Q: The target is a DUF3876 domain-containing protein from Parabacteroides, possibly just one domain of it.

Target sequence: MNKIIITSILLSYCFLFLYDCKKQTDTSSIDYICGNWISIQGRPRISILSTESGYIAIVHHITVNREKYPIIYPILQTQYGTYIQAEGRIFISYSKKDSTLFLSPGGTYIREEYK

Starting antibody Fv, numbered sequentially along each chain: VH: QVQLTESGPGLVAPSQSLSITCTVSGFSRTSHYDHWVRQPPGKGLEWLVVIVYNGRAFYNSALKSRLSISKDNSKSQVFLKMNSLQTDDTAMYYCAREAAMDYWGQGTTLTVSS VL: DIELTQSPATLSVTPGDSVSLSCRASQSISDYLHWYQQKSHESPRLLIKYASTLESGIPSRFSGSGSGTDFTLSINSVETEDFGMYFCQQVFGNTFTFGGGTKLEIK

This is the structural model for those sequences.
Amino acid sequence: MNKIIITSILLSYCFLFLYDCKKQTDTSSIDYICGNWISIQGRPRISILSTESGYIAIVHHITVNREKYPIIYPILQTQYGTYIQAEGRIFISYSKKDSTLFLSPGGTYIREEYK
Amino acid sequence: QVQLTESGPGLVAPSQSLSITCTVSGFSRTSHYDHWVRQPPGKGLEWLVVIVYNGRAFYNSALKSRLSISKDNSKSQVFLKMNSLQTDDTAMYYCAREAAMDYWGQGTTLTVSS
Amino acid sequence: DIELTQSPATLSVTPGDSVSLSCRASQSISDYLHWYQQKSHESPRLLIKYASTLESGIPSRFSGSGSGTDFTLSINSVETEDFGMYFCQQVFGNTFTFGGGTKLEIK
């Protein structure tokens, strides 16, 4: 095979793979989901925060005795989705149209806006 | 101790509007979910709407164009308005509180008849 | 829209029997299902929340099980006060639909 053709093909694959790898490993900002969220299904409130180490979720559990019991989880961004790393993966999607955050599992959350 | 009481017009002509009020007593916290549910005579329960404690509401999709919910936290009242009433809107109307609806009113009957 | 199918429509039993009532969802709803009892001329009463959590003040003969699409309300040793209607409700999406109900009646 011609050395130039082989080199050109390899460079094209490397460029495509580097672009795909960069896109797959790039963490885009999810600052637009930061803030306080309330469940429409009656699950605990969540707060999403940006930190120096990345994004976290605070799940504001309340015991049957009304004691506050917050638990902090990391949020991980991968090529397959953004999720809260709890006991299992809780995938996050945001609907700009509806201004809602959907957790899978977990259900629908709306911003805790002050009126 | 917690009591929910519905009040409404009882009898309304077709094409008119329903306005019913849920009054809540004995409930000390402000973070709550309020629902309206109806039950036609001899039939099952139909969920109508929820208002979340931040004021945002979610409606039964088939009825959304005719429903609105609002509340006055200072008076512990929740209001349902339903427009363009028809005879098949005849039902018992209940208010209920919390995401799992562990508090229910006694209901108020609406009859839509000419 | 998420549909709930309750079966059977009517269940006739003798006091002391143990029974199971079925609720099936048209799509997975995880554990976002509540059960209610409604006696004649009364408001509904919450029995079970989130598929399996017994509401405070409900007798322990009631239990709930299931996840996803198939849910069961069980009554161990039915008492005369248990006769009436039973409704399931899904609270998964943005709408909180009820099932059609199961009537529990004396045989």

A: Every structure and binding outcome here is a computed prediction, not a measurement.

Q: Where does heavy F58->N land relative to the starting design?

A: Far below it in the predictions. Heavy F58, in CDR-H2, rests against the target's I40 and I110. With asparagine, no reliable pose emerges. A small polar amide is presumably a poor cover for two hydrophobic side chains.

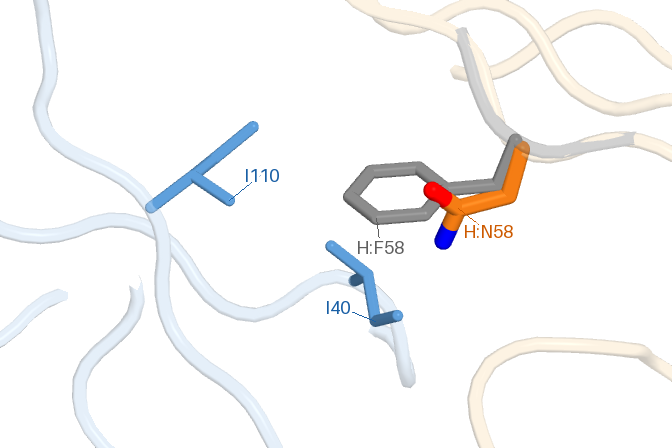
Heavy F58->N laid onto the earlier pose near target I40 and I110, with the old side chain gray, the new one orange and target residues blue. Each close-up shows one of several predicted models, with close polar atoms joined by dashes; a bond that most other predictions lack is treated as absent in the text.

Q: What happens to binding with heavy F58->Y?

A: It is predicted to deteriorate sharply, and the model again fails to settle on a pose. Tyrosine keeps the ring that meets the target's I40 and I110, adding only a hydroxyl. Perhaps that group has no room or no hydrogen-bond partner there.

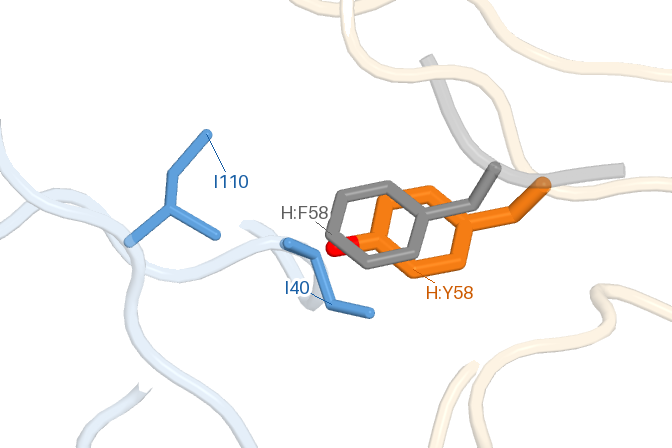
Heavy F58->Y with target I40 and I110.

Q: What's the effect of heavy Y33->G/R56->N?

A: Negative, and strongly so in the model. Heavy Y33, in CDR-H1, hydrogen-bonds to the backbone of target S39 and lies against S39, I40 and G42. Heavy R56, in CDR-H2, bonds to the backbone of target D98 and S99 and touches I110. Glycine has no side chain and asparagine has less reach, so either could explain why the pose becomes uncertain.

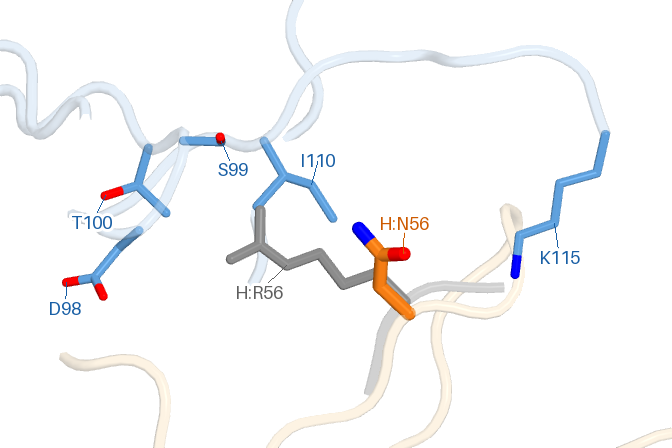
Heavy R56->N laid onto the earlier pose, near target D98, S99 and I110.

Q: Before I order heavy F58->L, does it hurt binding?

A: Yes, predicted binding suffers badly, with no dependable pose. Leucine is hydrophobic too, so that property alone seems insufficient against the target's I40 and I110. Taken with asparagine and tyrosine, this suggests a need for phenylalanine's particular flat, nonpolar shape.

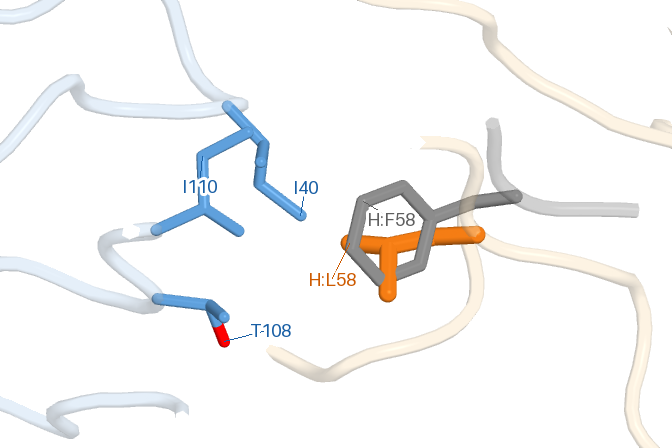
Heavy F58->L with target I40, T108 and I110.

Q: True or false: heavy Y33->F/N54->D would favor binding.

A: False; it is expected to disfavor binding heavily, and the placement is unresolved. Phenylalanine lacks the hydroxyl that heavy Y33 can offer the backbone of target S39. Heavy N54, in CDR-H2, touches target I38 and bonds to the backbone of R111, and aspartate's side chain cannot donate a hydrogen bond as that amide can. Either change could be responsible.

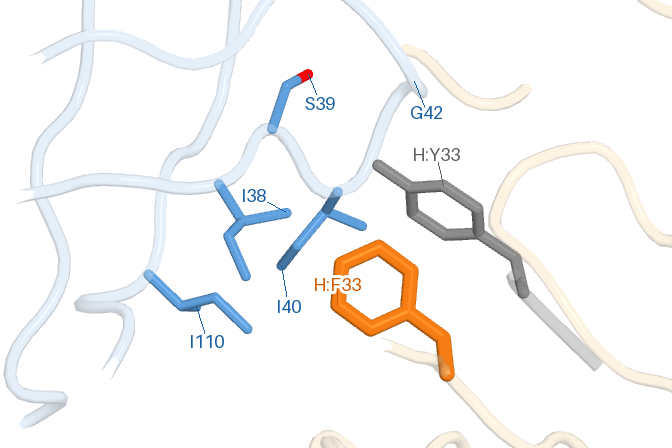
Heavy Y33->F with target S39, I40 and G42.

Q: Where does heavy G55->I/light G93->R land relative to the parent sequence?

A: About on par in the predictions. Heavy G55, in CDR-H2, has no consistent contact, whereas isoleucine reaches target I110. In CDR-L3, light R93 keeps glycine's backbone bond to target Q41, adds one to T108 and leans on F102. Heavy Y53 also picks up target R45. However, heavy N54 loses its bond to target R111, and light N94 its bond to target T108. Gains and losses seem to cancel, so the starting design remains the parent.

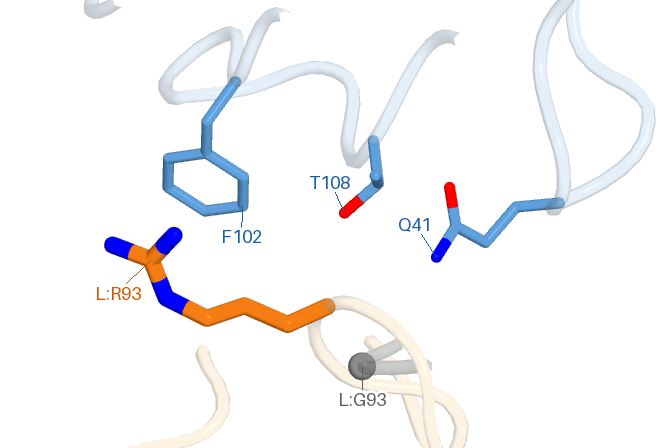
Light G93->R with target Q41, F102 and T108.

Q: What happens to binding with heavy Y33->I/G55->S?

A: It probably deteriorates a great deal, and the model offers no trustworthy pose. Isoleucine has neither the ring nor the hydroxyl that heavy Y33 presents to the target's S39 to G42 stretch. Heavy G55 has no regular contact to lose, making position 33 the likelier cause, though serine could alter the loop.

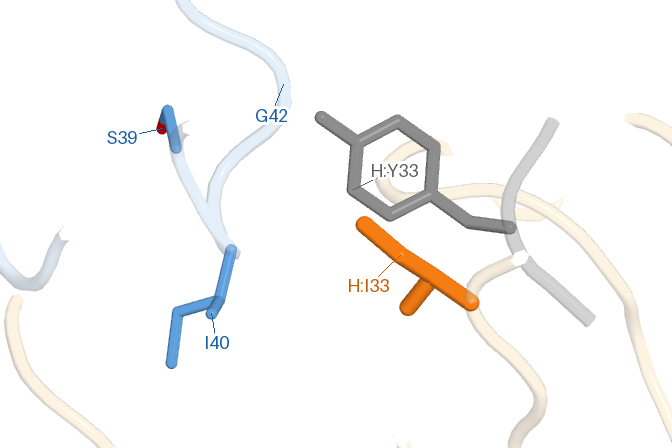
Heavy Y33->I with target S39, I40 and G42.

Q: What's the effect of heavy Y33->N/F58->K?

A: Negative, by a wide predicted margin, with no clear pose. Both original rings touch target I40, and they give way to a short amide and a charged chain. That plausibly strips the hydrophobic patch of its cover, though the shares of blame are unknown.

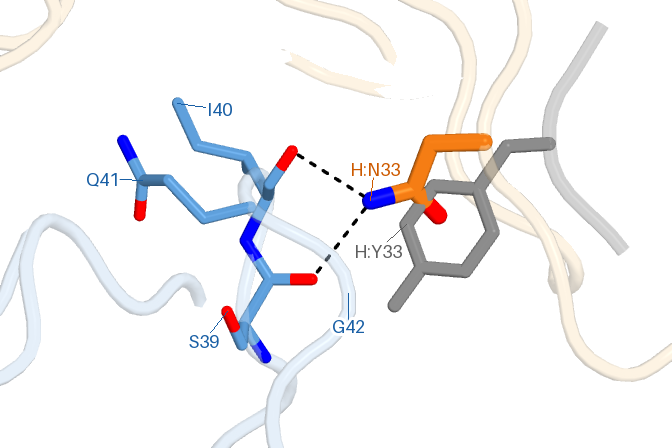
Heavy Y33->N with target S39, I40, Q41 and G42.

Q: Before heavy Y53->S/light F92->L goes on the order sheet, does it hurt?

A: Yes, modelled binding suffers severely. Heavy Y53, in CDR-H2, sits against target I38, and light F92, in CDR-L3, against target F102. Both substitutions remove an aromatic ring from a nonpolar partner. The variant has no convincing pose to show which matters more.

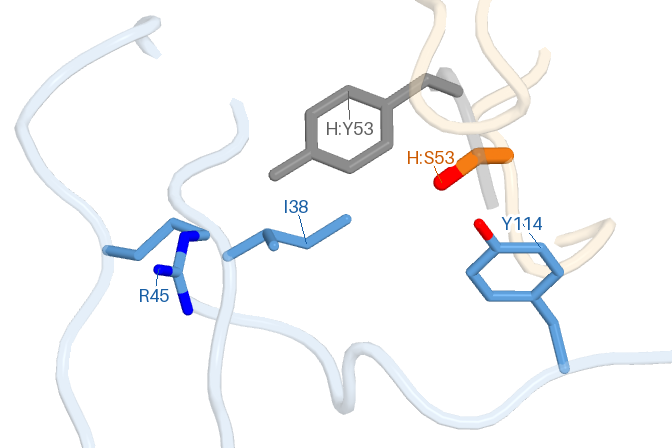
Heavy Y53->S with target I38, R45 and Y114.

Q: True or false: heavy A99->P would favor binding.

A: False; it is predicted to disfavor binding greatly, leaving the pose in doubt. Heavy A99, in CDR-H3, only grazes the target's Q41 and G42, so lost contacts explain little. Proline restricts the backbone and removes its amide hydrogen, which may distort the loop.

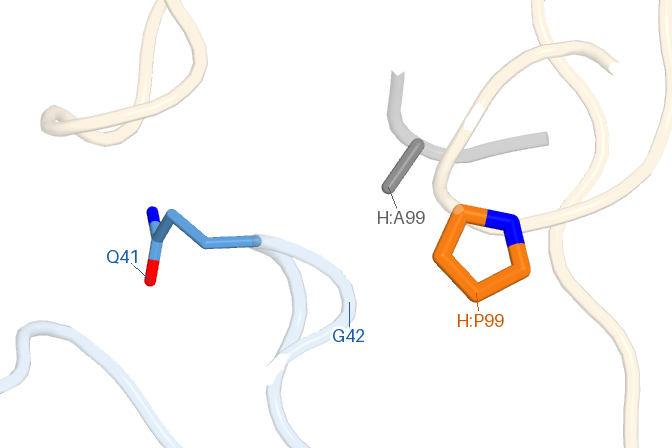
Heavy A99->P with target Q41 and G42.

Q: Where does heavy V52->K land against the parent sequence?

A: Far below it, as computed. Heavy V52, in CDR-H2, nestles against the target's I38 and I110. Lysine brings a long, charged side chain to that hydrophobic spot, a likely reason the model cannot place the variant with confidence.

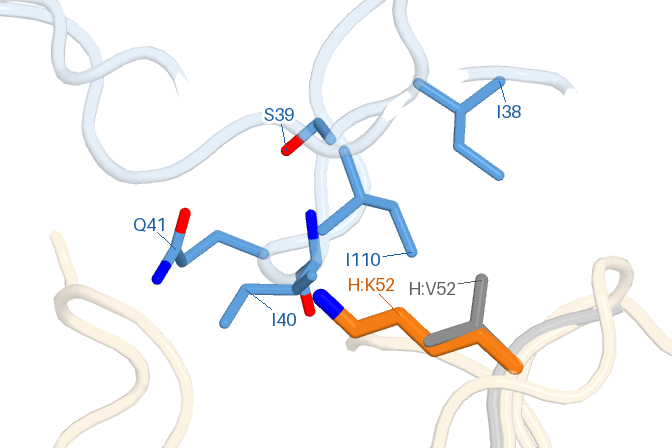
Heavy V52->K laid onto the earlier pose, near target I38, I40 and I110.

Q: What happens to binding with heavy S31->D/light Y32->F?

A: Binding probably improves. Heavy S31, in CDR-H1, has no lasting contact, while aspartate forms a salt bridge with target R66. In CDR-L1, light F32 gives up tyrosine's hydrogen bonds to target R43 and the G106 backbone, but still lies against Q41, R43 and G106 and adds G107. Light N94 loses its bond to target T108. The charge pair, the ring's fit or both may outweigh those losses. This variant becomes the parent sequence.

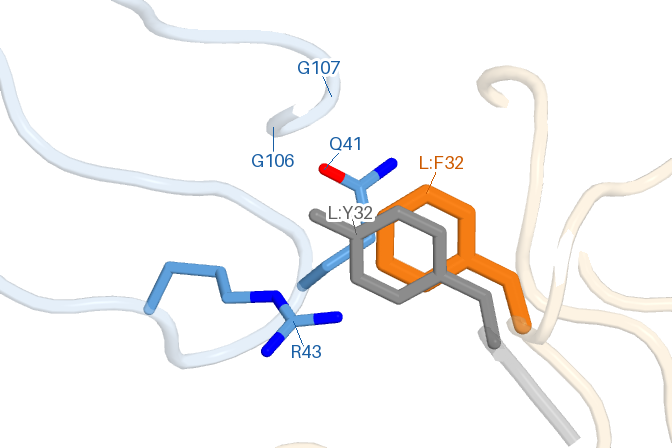
Light Y32->F with target Q41, R43, G106 and G107.

Q: What's the effect of light F32->T/F92->Q?

A: Negative, and the predicted drop is large. Light F32 covers the target's Q41, R43, G106 and G107, whereas threonine merely brushes R43. Light F92 meets target F102 and makes a backbone bond to Q41, whereas glutamine hardly reaches either. Swapping both rings for polar groups appears to loosen the light chain's hold, but their effects cannot be separated.

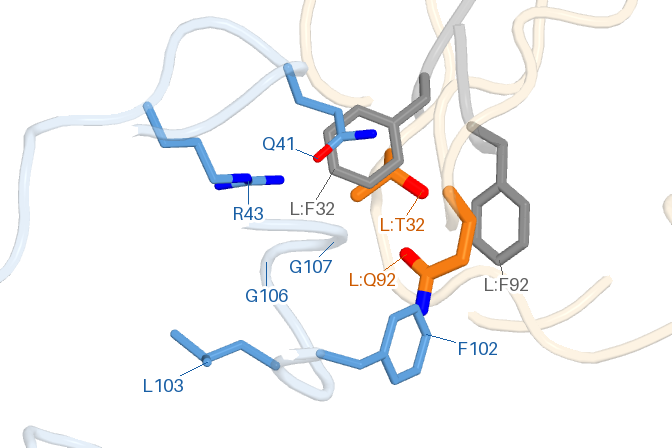
Light F32->T/F92->Q with target Q41, R43, F102, G106 and G107.

Q: Before I order light V91->I, does it hurt binding?

A: No, it is actually predicted to help. Light V91, in CDR-L3, bonds to target Q41 through its backbone. Isoleucine keeps that bond and also presses against Q41, so its extra carbon probably fills a little spare room. The substitution joins the parent sequence.

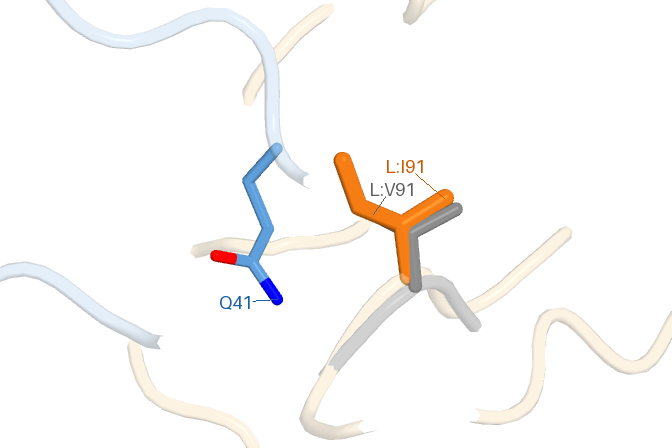
Light V91->I with target Q41.

Q: True or false: heavy D102->E would favor binding.

A: True, according to the prediction. Neither aspartate nor glutamate at this CDR-H3 position makes a persistent contact with the target, so the contacts do not explain the gain. An indirect effect on the loop is conceivable. Heavy E102 is carried forward.

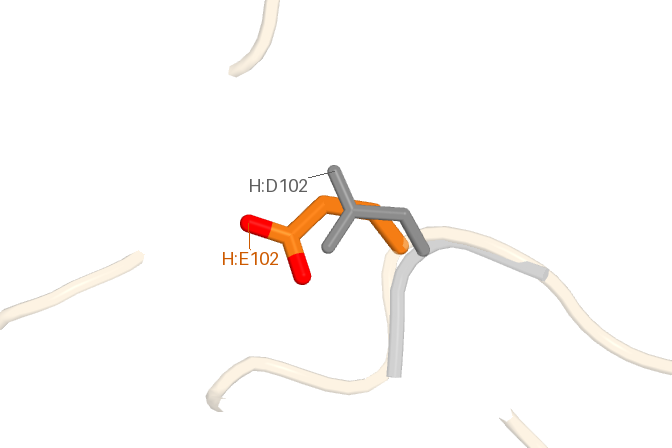
Heavy D102->E, with no target residue close enough to be drawn.

Q: Where does heavy N54->F/light D31->Y land relative to the parent sequence?

A: Far below it in the model. In the parent, heavy N54 touches the target's I38, I110 and Y114 and bonds to the R111 backbone. Phenylalanine spreads over I38 and I110 through E113, but loses that bond and Y114. Light D31, in CDR-L1, forms a salt bridge with target R43, which tyrosine only skims. Heavy Y33 also leaves target G42, and heavy V52 leaves target I38. The added bulk apparently cannot replace the polar pairings, though either substitution could dominate.

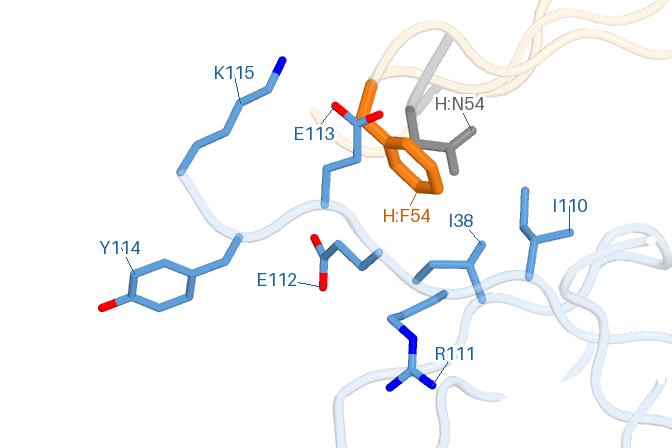
Heavy N54->F with target I38, I110, R111, E112 and E113.

Q: What happens to binding with heavy Y33->T/F58->I?

A: It is expected to deteriorate steeply, and the antibody adopts a different pose. Heavy T33 now touches target I72, and heavy I58 meets target L49 and T51, in place of the contacts around target I40. This suggests that the two rings together help hold the original site.

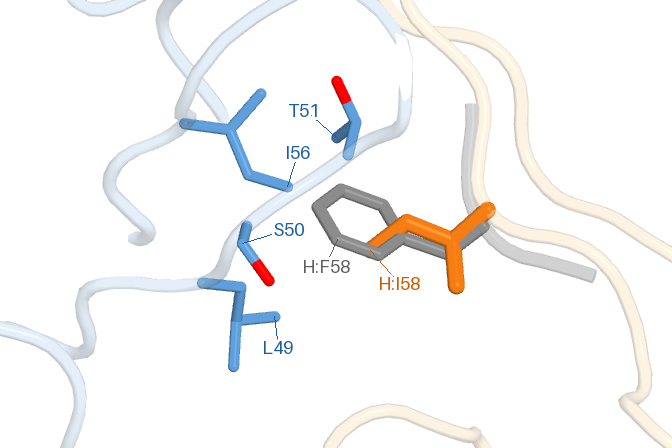
Heavy F58->I with the old binder laid onto the new pose, near target L49, S50, T51 and I56.

Q: What's the effect of light F32->L?

A: Neutral, as far as the predictions tell. Leucine makes only glancing contact with the target's Q41, R43 and G107, where phenylalanine lies snugly. Meanwhile light G93 gains a backbone bond to target T108, which may compensate. This ring therefore seems dispensable, and its loss alone may not explain the drop with light F32->T/F92->Q. The parent keeps light F32.

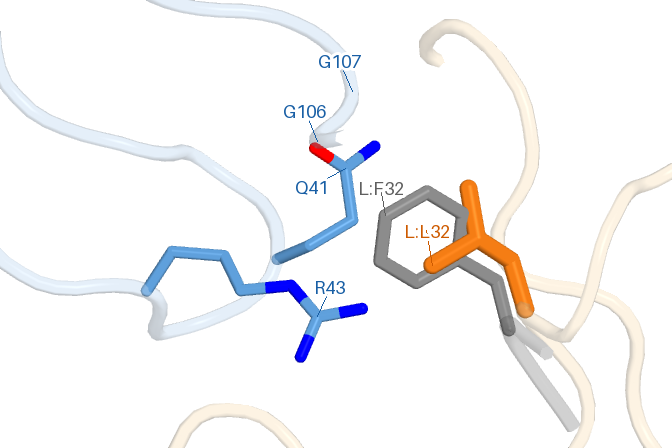
Light F32->L with target Q41, R43, G106 and G107.

Q: Which design comes out best overall?

A: The one carrying heavy S31->D/D102->E and light Y32->F/V91->I. Its predicted binding is far better than the starting design's, and its interface is modelled with confidence. The salt bridge from heavy D31 to target R66 is not among its main contacts, however, and the like-charged heavy R29 sits close to R66, so that pairing is uncertain.

Its sequence is: VH: QVQLTESGPGLVAPSQSLSITCTVSGFSRTDHYDHWVRQPPGKGLEWLVVIVYNGRAFYNSALKSRLSISKDNSKSQVFLKMNSLQTDDTAMYYCAREAAMEYWGQGTTLTVSS VL: DIELTQSPATLSVTPGDSVSLSCRASQSISDFLHWYQQKSHESPRLLIKYASTLESGIPSRFSGSGSGTDFTLSINSVETEDFGMYFCQQIFGNTFTFGGGTKLEIK

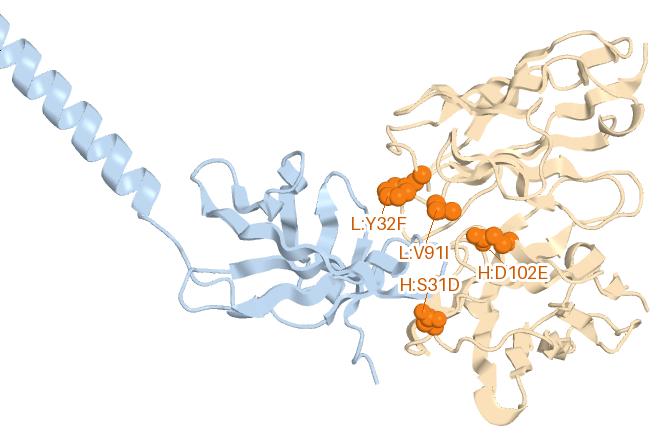
The whole final complex, with the target pale blue, the binder pale orange and side chains that differ from the start as orange spheres.

Q: What does this target want from a binder?

A: The predictions favor closely fitted nonpolar cover for the target's I38, I40 and I110. That means phenylalanine at heavy 58, where even tyrosine and leucine fare badly, and a compact hydrophobic residue at heavy 52, with heavy Y53 and light F96 alongside. Heavy Y33 offers both a ring and a hydrogen bond near target S39. Every variant replacing it falls sharply, although it never changes alone.

Around that patch, the predictions favor keeping the polar partners: heavy N54 and R56 for the target's backbone at R111, D98 and S99, and light D31 for target R43. The evidence for these, as for light F92 against target F102, comes from contacts and paired substitutions. Target Q41 is held by hydrogen bonds from light Y50, I91 and F92, and isoleucine suits light 91 better than valine. Light 32 accepts phenylalanine or leucine, and glutamate is preferred at heavy 102 for reasons the contacts leave open.

The changes to avoid, by these predictions, are putting charged or polar groups against the isoleucine patch, placing proline at heavy 99, removing interface rings in pairs, and trading hydrogen bonds and salt bridges for bulk.